# A minibinder against a Sporothrix cyanovirin-N domain protein

The target was a cyanovirin-N domain-containing protein from Sporothrix, and the starting design was a 75-residue minibinder.

Target: MPAFKLTTTTAALAGLLFSAPAMATFTNSCRNICIASDSSNILVTECLISGGNNGNPNDQQYQWAELDLNKILGYRSPEFLTYTENGDFSVNNVPCFLCSMSGSTIDCTCSGGKVSADLNTYIDDATGVLCFADDQFGPICGVPSSRTC

Starting design: GSVDIERRDDGKRVRLRFPDGREFRFFVSDDGSDAELENMLSADDLREAARFLASALGFDPDNYSIDLALRRILA

The two are predicted to dock like this:
């Protein structure tokens, strides 16, 4: 039994106790955030897989990740984007289009007017993959991405 | 039907005139980052307007996006 792995496992359990619960905080560990250039529904960002040994920033490993926001956002006319399982807020840019990110906030033009939502309310970085933070109904996660911002 | 584009100080105003006489108007900023609909639309009305716009701009109406159509209007 490697003492390093057991010590790391014990420290990881303590680290898990300090981790945010299933509440969304993806911008704490993801960077370079955008909506895919050819869609209004695909969130793309570079997310931390590993913090490296001892938390050294030079040892951090990132991967590009994407999440189809149609899985978690719905448009509630006229001014409301909110969590809706398979809410389909932008299918072929309808009802919402021209979406962009400003920090953790998505801004869109929708059929009833302009809307925004803070995605830190909904999305967490689960070891380099973007997931909906409340998994009471099973995980809703994206995938590693070949897209970049 | 027709698509009319009018130059404004900080963008373009687009007017769609459907064959049935309905008219849909919106503004798009010069950098393409912002759009403003002059009327609230249902999702169905927006979808119909988007298909009309795509067809008028020469896109396949079954393989288009509003974002791409707006980039072409601004080009």
């Amino acid at each position: 039994m490697p003492a390093f792995k057991l010590t790391t496992t014990t420290a990881a359990l303590a680290g898990l106790l300090f981790s945010a619960p299933a509440m969304a905080t993806f911008t704490n560990s993801c960077r370079n955030i955008c909506i895919a250039s050819d869609s209004s529904n695909i969130l793309v960002t570079e997310c931390l897989i590993s913090g490296g040994n001892n938390g050294n920033p030079n040892d951090q490993q990132y991967q590009w990740a994407e999440l189809d926001l149609n899985k978690i956002l719905g448009y509630r006319s006229p001014e409301f984007l909110t969590y809706t399982e398979n809410g389909d807020f932008s299918v072929n840019n309808v009802p919402c289009f021209l979406c962009s990110m400003s920090g953790s906030t998505i801004d869109c033009t929708c059929s009833g007017g302009k809307v925004s939502a803070d995605l830190n309310t909904y999305i967490d970085d689960a070891t380099g993959v973007l997931c909906f933070a409340d998994d009471q109904f099973g995980p809703i996660c994206g995938v590693p991405s070949s897209r970049t911002c | 039907g027709s698509v009319d584009i009018e130059r404004r100080d900080d963008g373009k105003r687009v007017r769609l005139r459907f064959p049935d006489g309905r008219e849909f108007r919106f503004f798009v900023s010069d950098d393409g980052s912002d759009a403003e609909l002059e009327n609230m639309l249902s999702a169905d009305d927006l979808r119909e307007a988007a298909r009309f716009l795509a067809s008028a701009l020469g896109f396949d109406p079954d393989n288009y996006s509003i974002d791409l159509a707006l980039r072409r209007i601004l080009a």

All structures and binding effects described here came from computation, not measurement.

The binder presented its fourth strand, the following loop and two helices. Along the strand and loop, Asp34 formed a salt bridge with target Lys114, while Leu37 and Leu41 met target Ser111. The binder's Leu46, Ile66 and Leu70 gathered around target Phe97, within a hydrophobic patch that included Val94, Pro95 and Leu98. Binder Ser65 and Asp67 hydrogen-bonded to target Asn93, with Asp67 also reaching target Ser40 and the Leu98 backbone.

## The strand and the two helices

The sequence containing Leu37Tyr and Ala43Ser was predicted to bind far more loosely than the starting design, with no reliable pose. Binder Leu37 had rested on target Ser111, and Ala43 had grazed the hydrophobic patch. Added bulk or polarity may have been responsible.

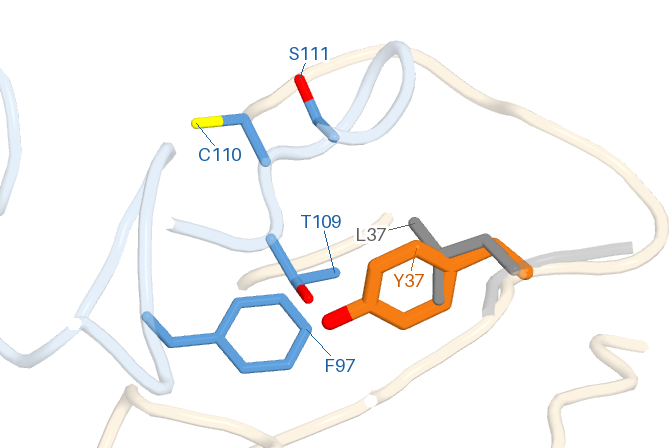
Leu37Tyr overlaid on the earlier pose near target Phe97 and Ser111, with the old side chain gray, the new one orange and target residues blue. Throughout, dashed lines are the polar contacts of just the one model drawn; the text goes by what most predictions agree on, which may be fewer bonds.

Carrying Asp34Ser, Ile66Leu and Ala75Gln, the binder improved in predicted binding and became the best design so far. Its Ser34 gave up the salt bridge, Leu66 kept isoleucine's contacts with target Asn93 and Phe97, and Gln75 made no lasting contact. Binder Asp67 now also packed against target Asn93. No single mutation could be credited, but the salt bridge appeared dispensable.

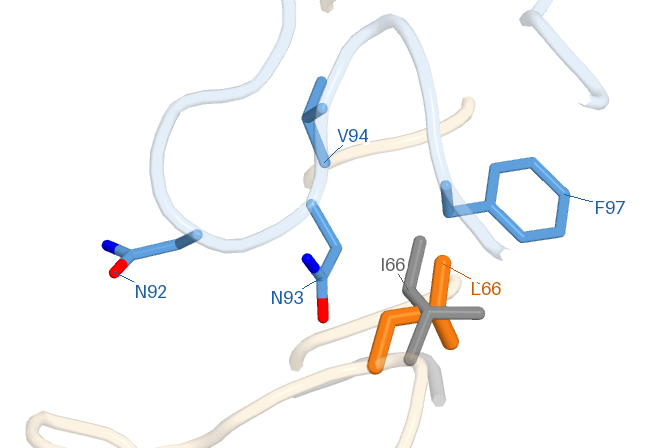
Ile66Leu beside target Asn93, Val94 and Phe97.

Once Leu41Gln, Leu46His, Leu66Met and Asp67Trp were introduced, predicted binding became much weaker and the pose uncertain. Binder His46 brought polarity to the hydrophobic patch, while Trp67 replaced a small hydrogen-bond acceptor with a bulky ring. Either could have disrupted the fit.

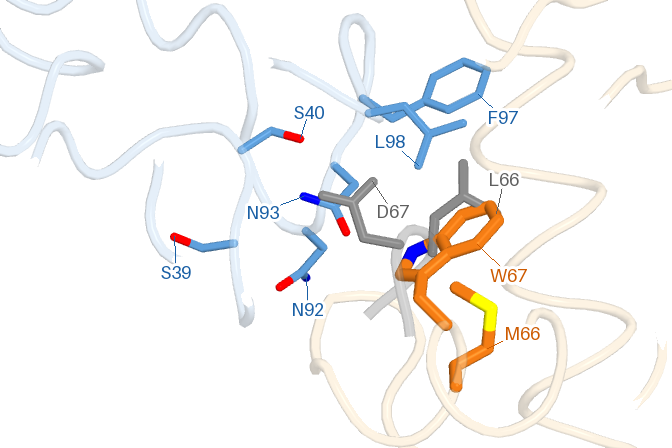
Asp67Trp and Leu66Met overlaid on the earlier pose near target Ser40, Asn93 and Phe97.

The candidate containing Arg47Val alone was predicted to bind far more loosely, without a dependable pose. Binder Arg47 had lain against target Val94. Valine is shorter and less suited to helices, but that modest contact did not explain so large a loss.

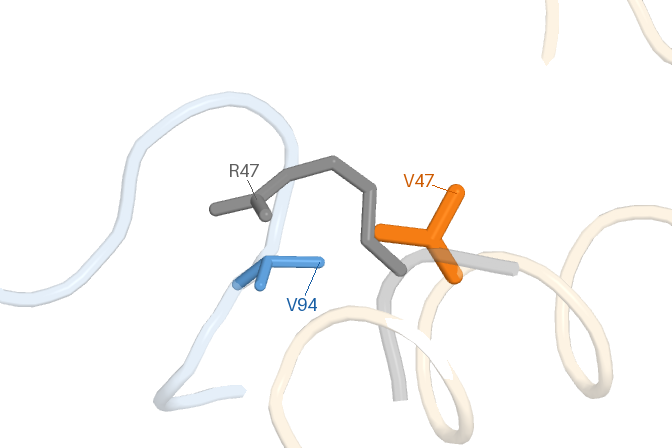
Arg47Val beside target Val94.

With Ala43Val, predicted binding improved, and the mutation was carried forward. Binder Ala43 had only brushed target Val94, Pro95 and Ser111, whereas valine packed against Pro95. Its extra methyl groups probably filled space beside the nonpolar ring. Binder Met40 also regained a contact with target Pro78 present in the starting design.

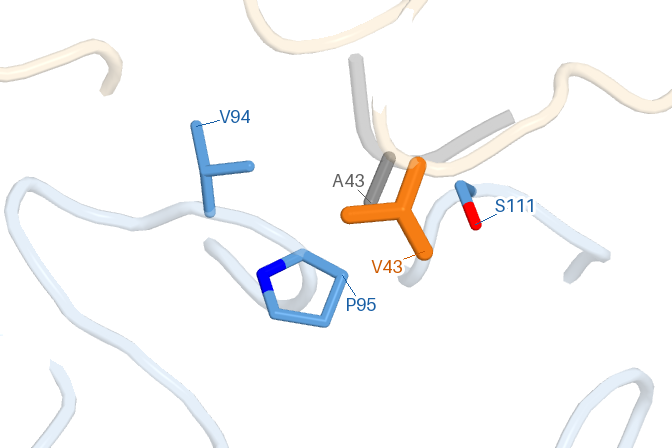
Ala43Val beside target Val94, Pro95 and Ser111.

Introducing Leu46Val, Tyr64Phe, Leu66Val and Asp67Leu made a far weaker binder in the prediction, with no settled pose. The valines shortened two side chains that had reached target Phe97, and binder Leu67 could not reproduce aspartate's side-chain hydrogen bonds. Binder Tyr64 had only skimmed target Asn92.

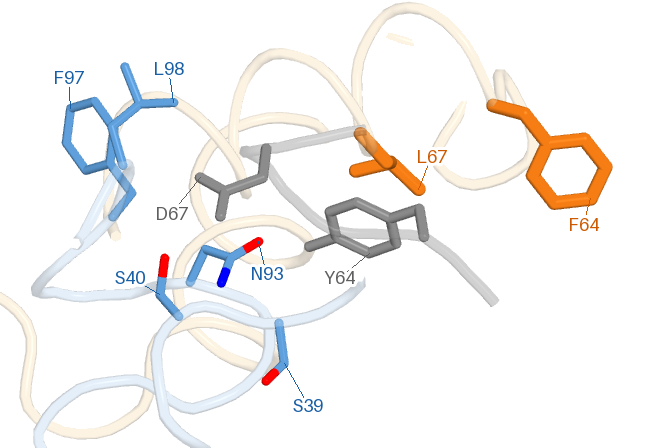
Asp67Leu and Tyr64Phe overlaid on the earlier pose near target Ser40, Asn93 and Leu98.

## The loops beside target Ser111 and Asn93

The sequence containing Asp31Pro, Met40Phe and Ser65Thr was expected to bind much more loosely. Binder Phe40 kept methionine's contact with target Gly112 but lost Pro78, and Thr65 kept the hydrogen bond to target Asn93 but left Asn92. Binder position 31 made no lasting contact before or after, although proline might have strained its loop.

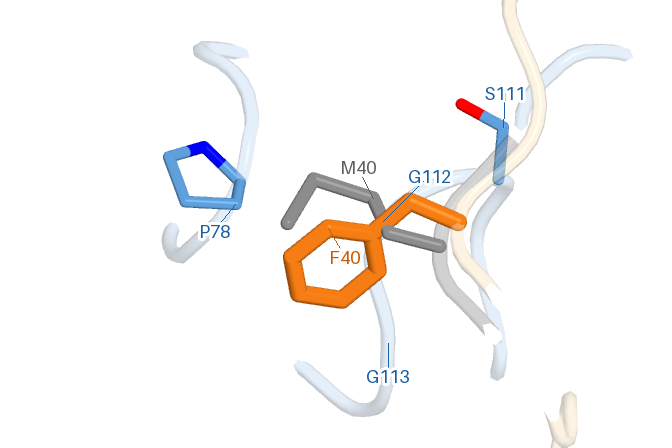
Met40Phe beside target Pro78 and Gly112.

Carrying Ala35Val, Leu41Lys and Val43Ala, the binder was badly impaired in predicted binding. Its Val35 traded a backbone hydrogen bond to target Thr109 for packing on Phe97 and Leu98. Binder Lys41 lost the backbone bonds to target Ser111, Met40 lost its packing, and Ala43 undid the earlier gain at target Pro95.

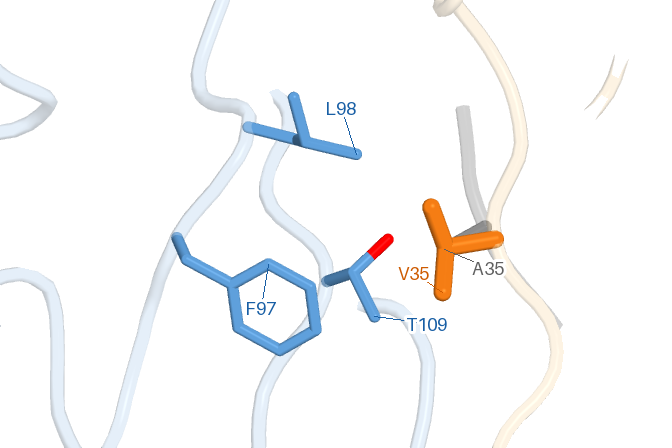
Ala35Val beside target Phe97, Leu98 and Thr109.

Once Met40Phe, Leu41Pro, Glu48Asp and Ser65Thr were introduced, the binder became tighter in the prediction, and all four were kept. Its Thr65 added packing on target Asn93 while retaining serine's contacts. Binder Phe40 and Pro41 merely grazed target Ser111, giving up their predecessors' packing and backbone bonds, and Asp48 made no lasting contact.

These contacts explained the gain poorly, though proline may have stiffened the loop. Met40Phe and Ser65Thr had now appeared in both a loss and a gain, so the accompanying mutations evidently mattered.

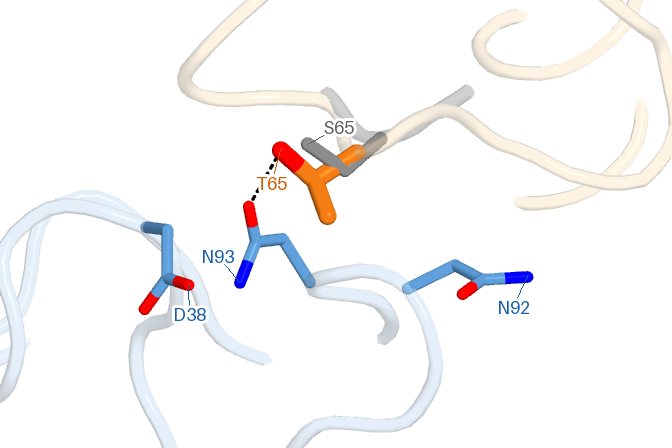
Ser65Thr beside target Asn92 and Asn93.

The candidate containing Ser33Met and Leu37Ser was predicted to bind far more loosely and had no trustworthy pose. Binder Ser33 had been marginal, just reaching target Leu98. Shrinking binder Leu37 to serine may have removed useful packing against target Ser111.

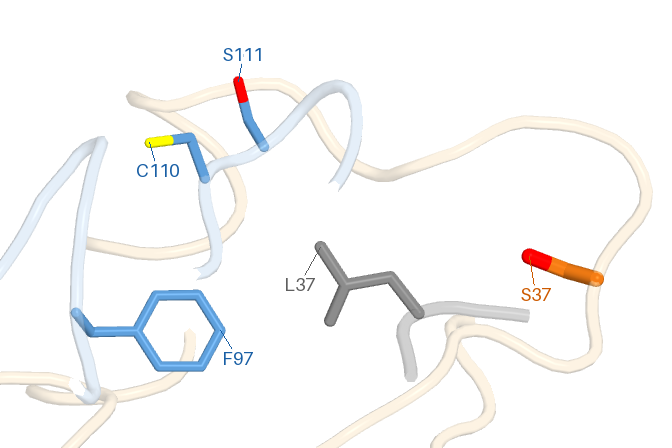
Leu37Ser overlaid on the earlier pose near target Phe97 and Ser111.

## The helices over target Asn93 and Phe97

With Leu46Arg, Arg47Ala and Arg71Pro, predicted binding was severely impaired and the pose unresolved. Binder Arg46 put a charge where leucine had covered the hydrophobic patch, and Ala47 shortened the side chain that had met target Val94. Binder Arg71 had scarcely reached target Ser37, but proline there could have distorted the helix.

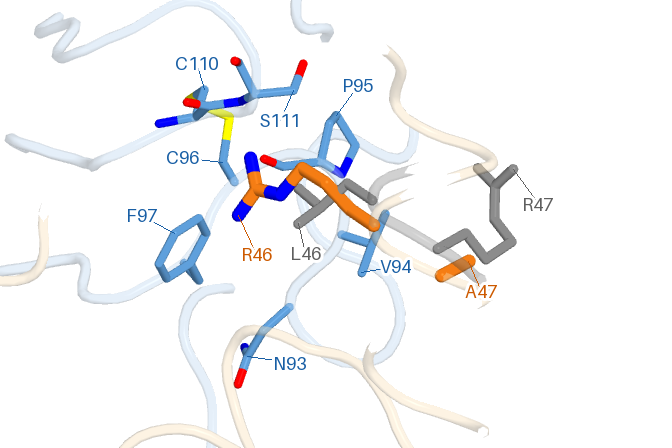
Leu46Arg and Arg47Ala overlaid on the earlier pose near target Val94, Pro95 and Phe97.

After Ser33Met, Pro41Ile, Leu66His and Asp67Phe were introduced, predicted binding was much weaker, with no clear placement. Binder positions 33 and 41 had made only glancing contacts. Likelier causes were polar histidine facing target Phe97 and the loss of the carboxylate beside target Ser40.

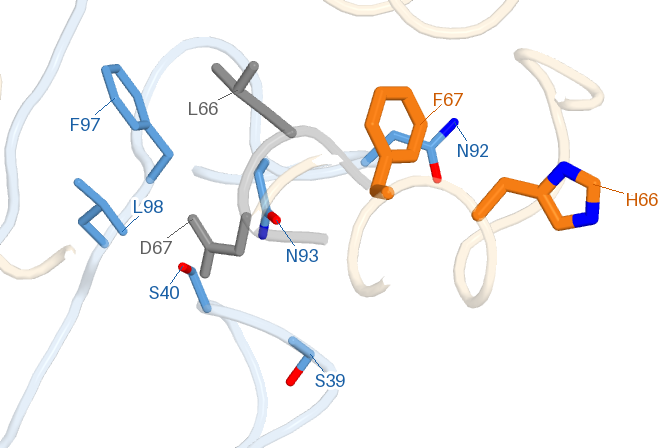
Asp67Phe and Leu66His overlaid on the earlier pose near target Ser40, Asn93 and Phe97.

The sequence containing Ala50Asn, Leu66Arg and Asp67Glu was predicted to bind far more loosely, again without a reliable pose. Binder Ala50 had brushed target Val94 and Leu66 had packed on target Phe97, so both replacements brought polar groups toward nonpolar surface. Glutamate kept aspartate's charge but may have overreached its hydrogen-bond partners.

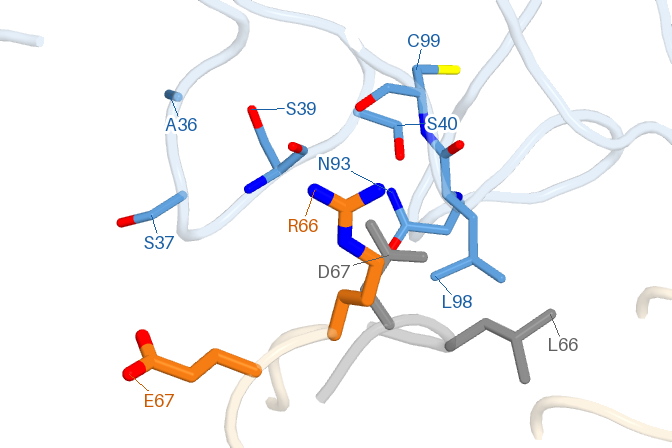
Leu66Arg and Asp67Glu overlaid on the earlier pose near target Ser40, Asn93 and Leu98.

Carrying only Thr65Leu, the binder was greatly impaired in predicted binding, and its pose became uncertain. Its Thr65 had packed against target Asn92 and Asn93 and hydrogen-bonded to the latter. Serine had made that bond too, suggesting that the position needed a small side chain with a hydroxyl.

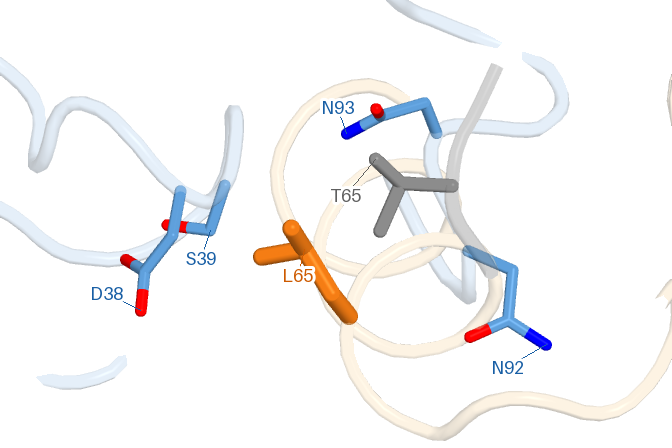
Thr65Leu overlaid on the earlier pose near target Asn92 and Asn93.

## The rim and center of the hydrophobic patch

Once Phe18Leu and Phe40Leu were introduced, predicted binding tightened, giving a new best design so far. Binder Leu40 packed against target Gly112, where phenylalanine had only grazed Ser111, and binder Arg71 regained a hydrogen bond to the target's Ser37 backbone. Binder position 18 made no lasting target contact, but an indirect contribution could not be excluded.

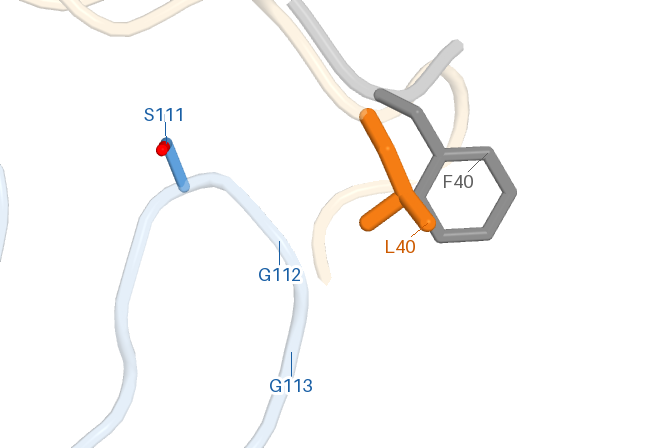
Phe40Leu beside target Ser111 and Gly112.

The candidate containing Leu37Ala, Leu46Gln and Leu66Phe was expected to bind far more loosely and found no dependable pose. All three binder leucines had packed on target Phe97. Making one smaller, one polar and one bulkier probably spoiled their shared fit around the ring.

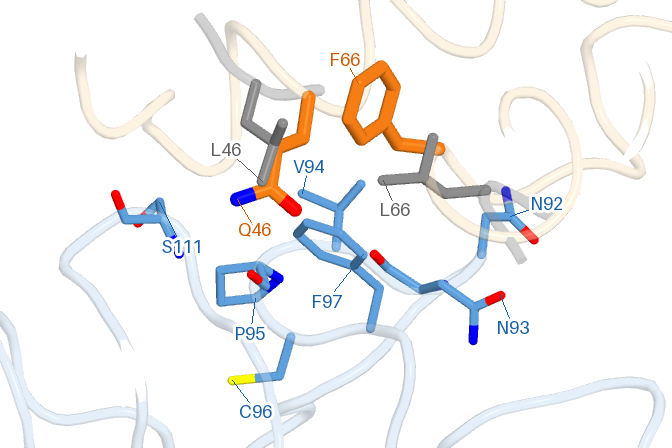
Leu46Gln and Leu66Phe overlaid on the earlier pose near target Val94, Pro95 and Phe97.

With Pro41Leu and Val43Phe, the binder was impaired in predicted binding. Its Leu41 restored the backbone hydrogen bonds to target Ser111, while Phe43 kept target Pro95 but exchanged Tyr75 for Val94. Binder Ala35 lost its packing on target Phe97, and Thr65 its packing on target Asn93. The larger ring may have shifted the binder, and the recovered bonds did not compensate.

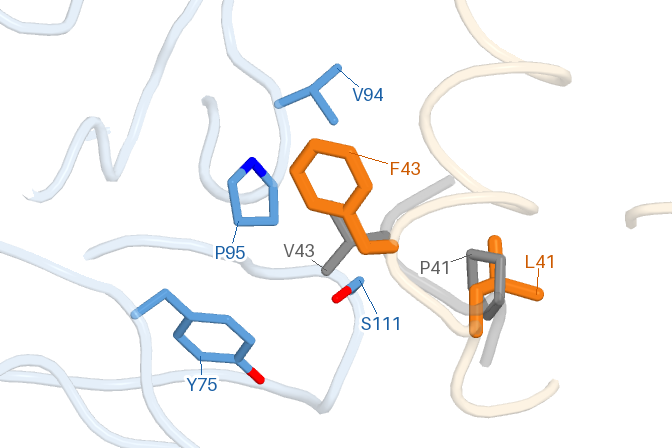
Val43Phe and Pro41Leu beside target Tyr75, Pro95 and Ser111.

Introducing Val43Glu, Leu66Ile and Asp67Asn made a much weaker binder in the prediction, with its placement uncertain. Binder Glu43 put a charge where valine had met target Tyr75 and Pro95, and Asn67 removed the charge from a hydrogen-bonding position. Isoleucine at binder position 66 had held a pose in the starting design, making it a less likely cause.

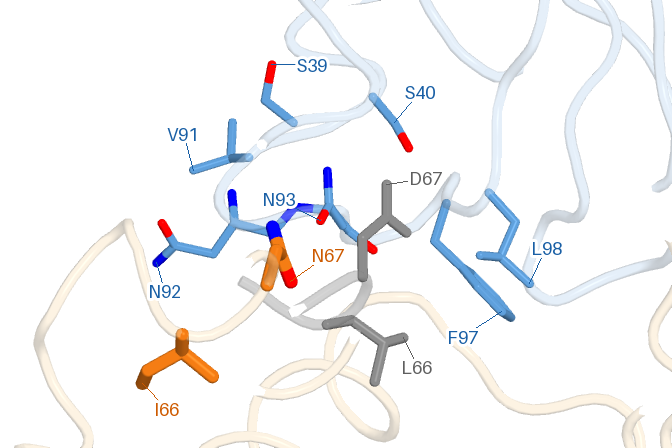
Asp67Asn and Leu66Ile overlaid on the earlier pose near target Ser40, Asn93 and Phe97.

The sequence containing Leu37Trp, Leu46Val, Thr65Pro and Asp67Glu was predicted to bind far more loosely, without a settled pose. The first two mutations resized side chains touching target Phe97. The others removed the hydroxyl and lengthened the acidic side chain near target Asn93, so both packing and hydrogen bonding may have suffered.

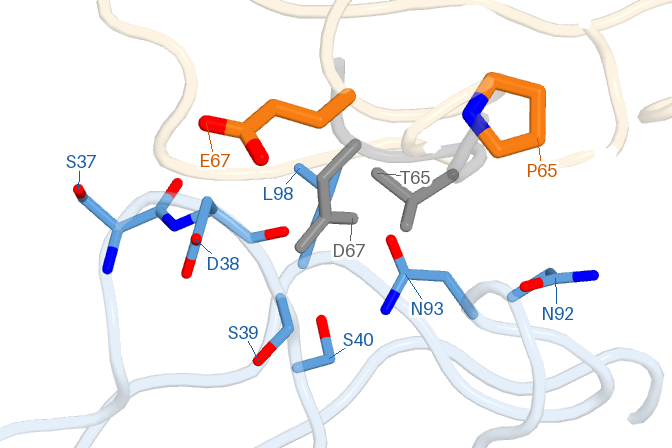
Asp67Glu and Thr65Pro overlaid on the earlier pose near target Ser40, Asn92 and Asn93.

## The whole interface

The best design overall combined Phe18Leu, Asp34Ser, Met40Leu, Leu41Pro, Ala43Val, Glu48Asp, Ser65Thr, Ile66Leu and Ala75Gln. It was predicted to bind far better than the start, and its interface was modelled with confidence.

Final design: GSVDIERRDDGKRVRLRLPDGREFRFFVSDDGSSAELENLPSVDDLRDAARFLASALGFDPDNYTLDLALRRILQ

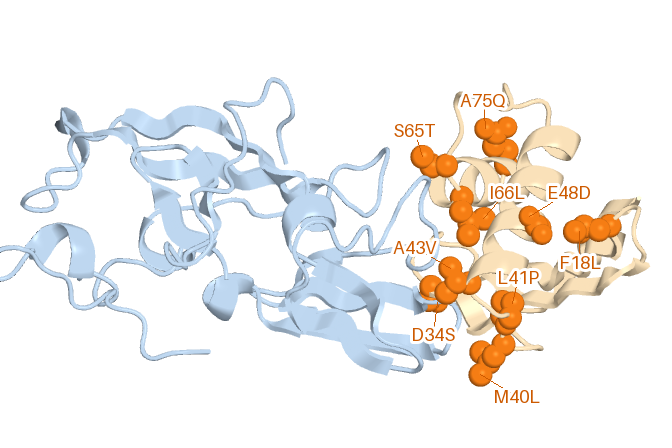
The final complex, with the target pale blue, the binder pale orange and side chains that differ from the start as orange spheres.

The predictions favored leucines at binder positions 37, 46, 66 and 70 around target Phe97, although position 70 was never varied. At the rim, they favored Val43 against target Pro95 and Tyr75, with Leu40 and Pro41 against target Gly112 and Ser111.

On the polar side, they favored a small hydroxyl-bearing residue at binder position 65 for target Asn93, and aspartate at 67 for target Ser40 and the Leu98 backbone. Binder Arg47 was worth keeping despite its absence from the final design's main contacts, whereas the salt bridge to target Lys114 was dispensable.

The predictions argued against polar, charged or resized side chains around target Phe97, and against any tested replacement of binder Asp67. Those warnings rested on combined mutations. Only Ala43Val, Arg47Val and Thr65Leu were tested alone, making them the clearest evidence about individual positions.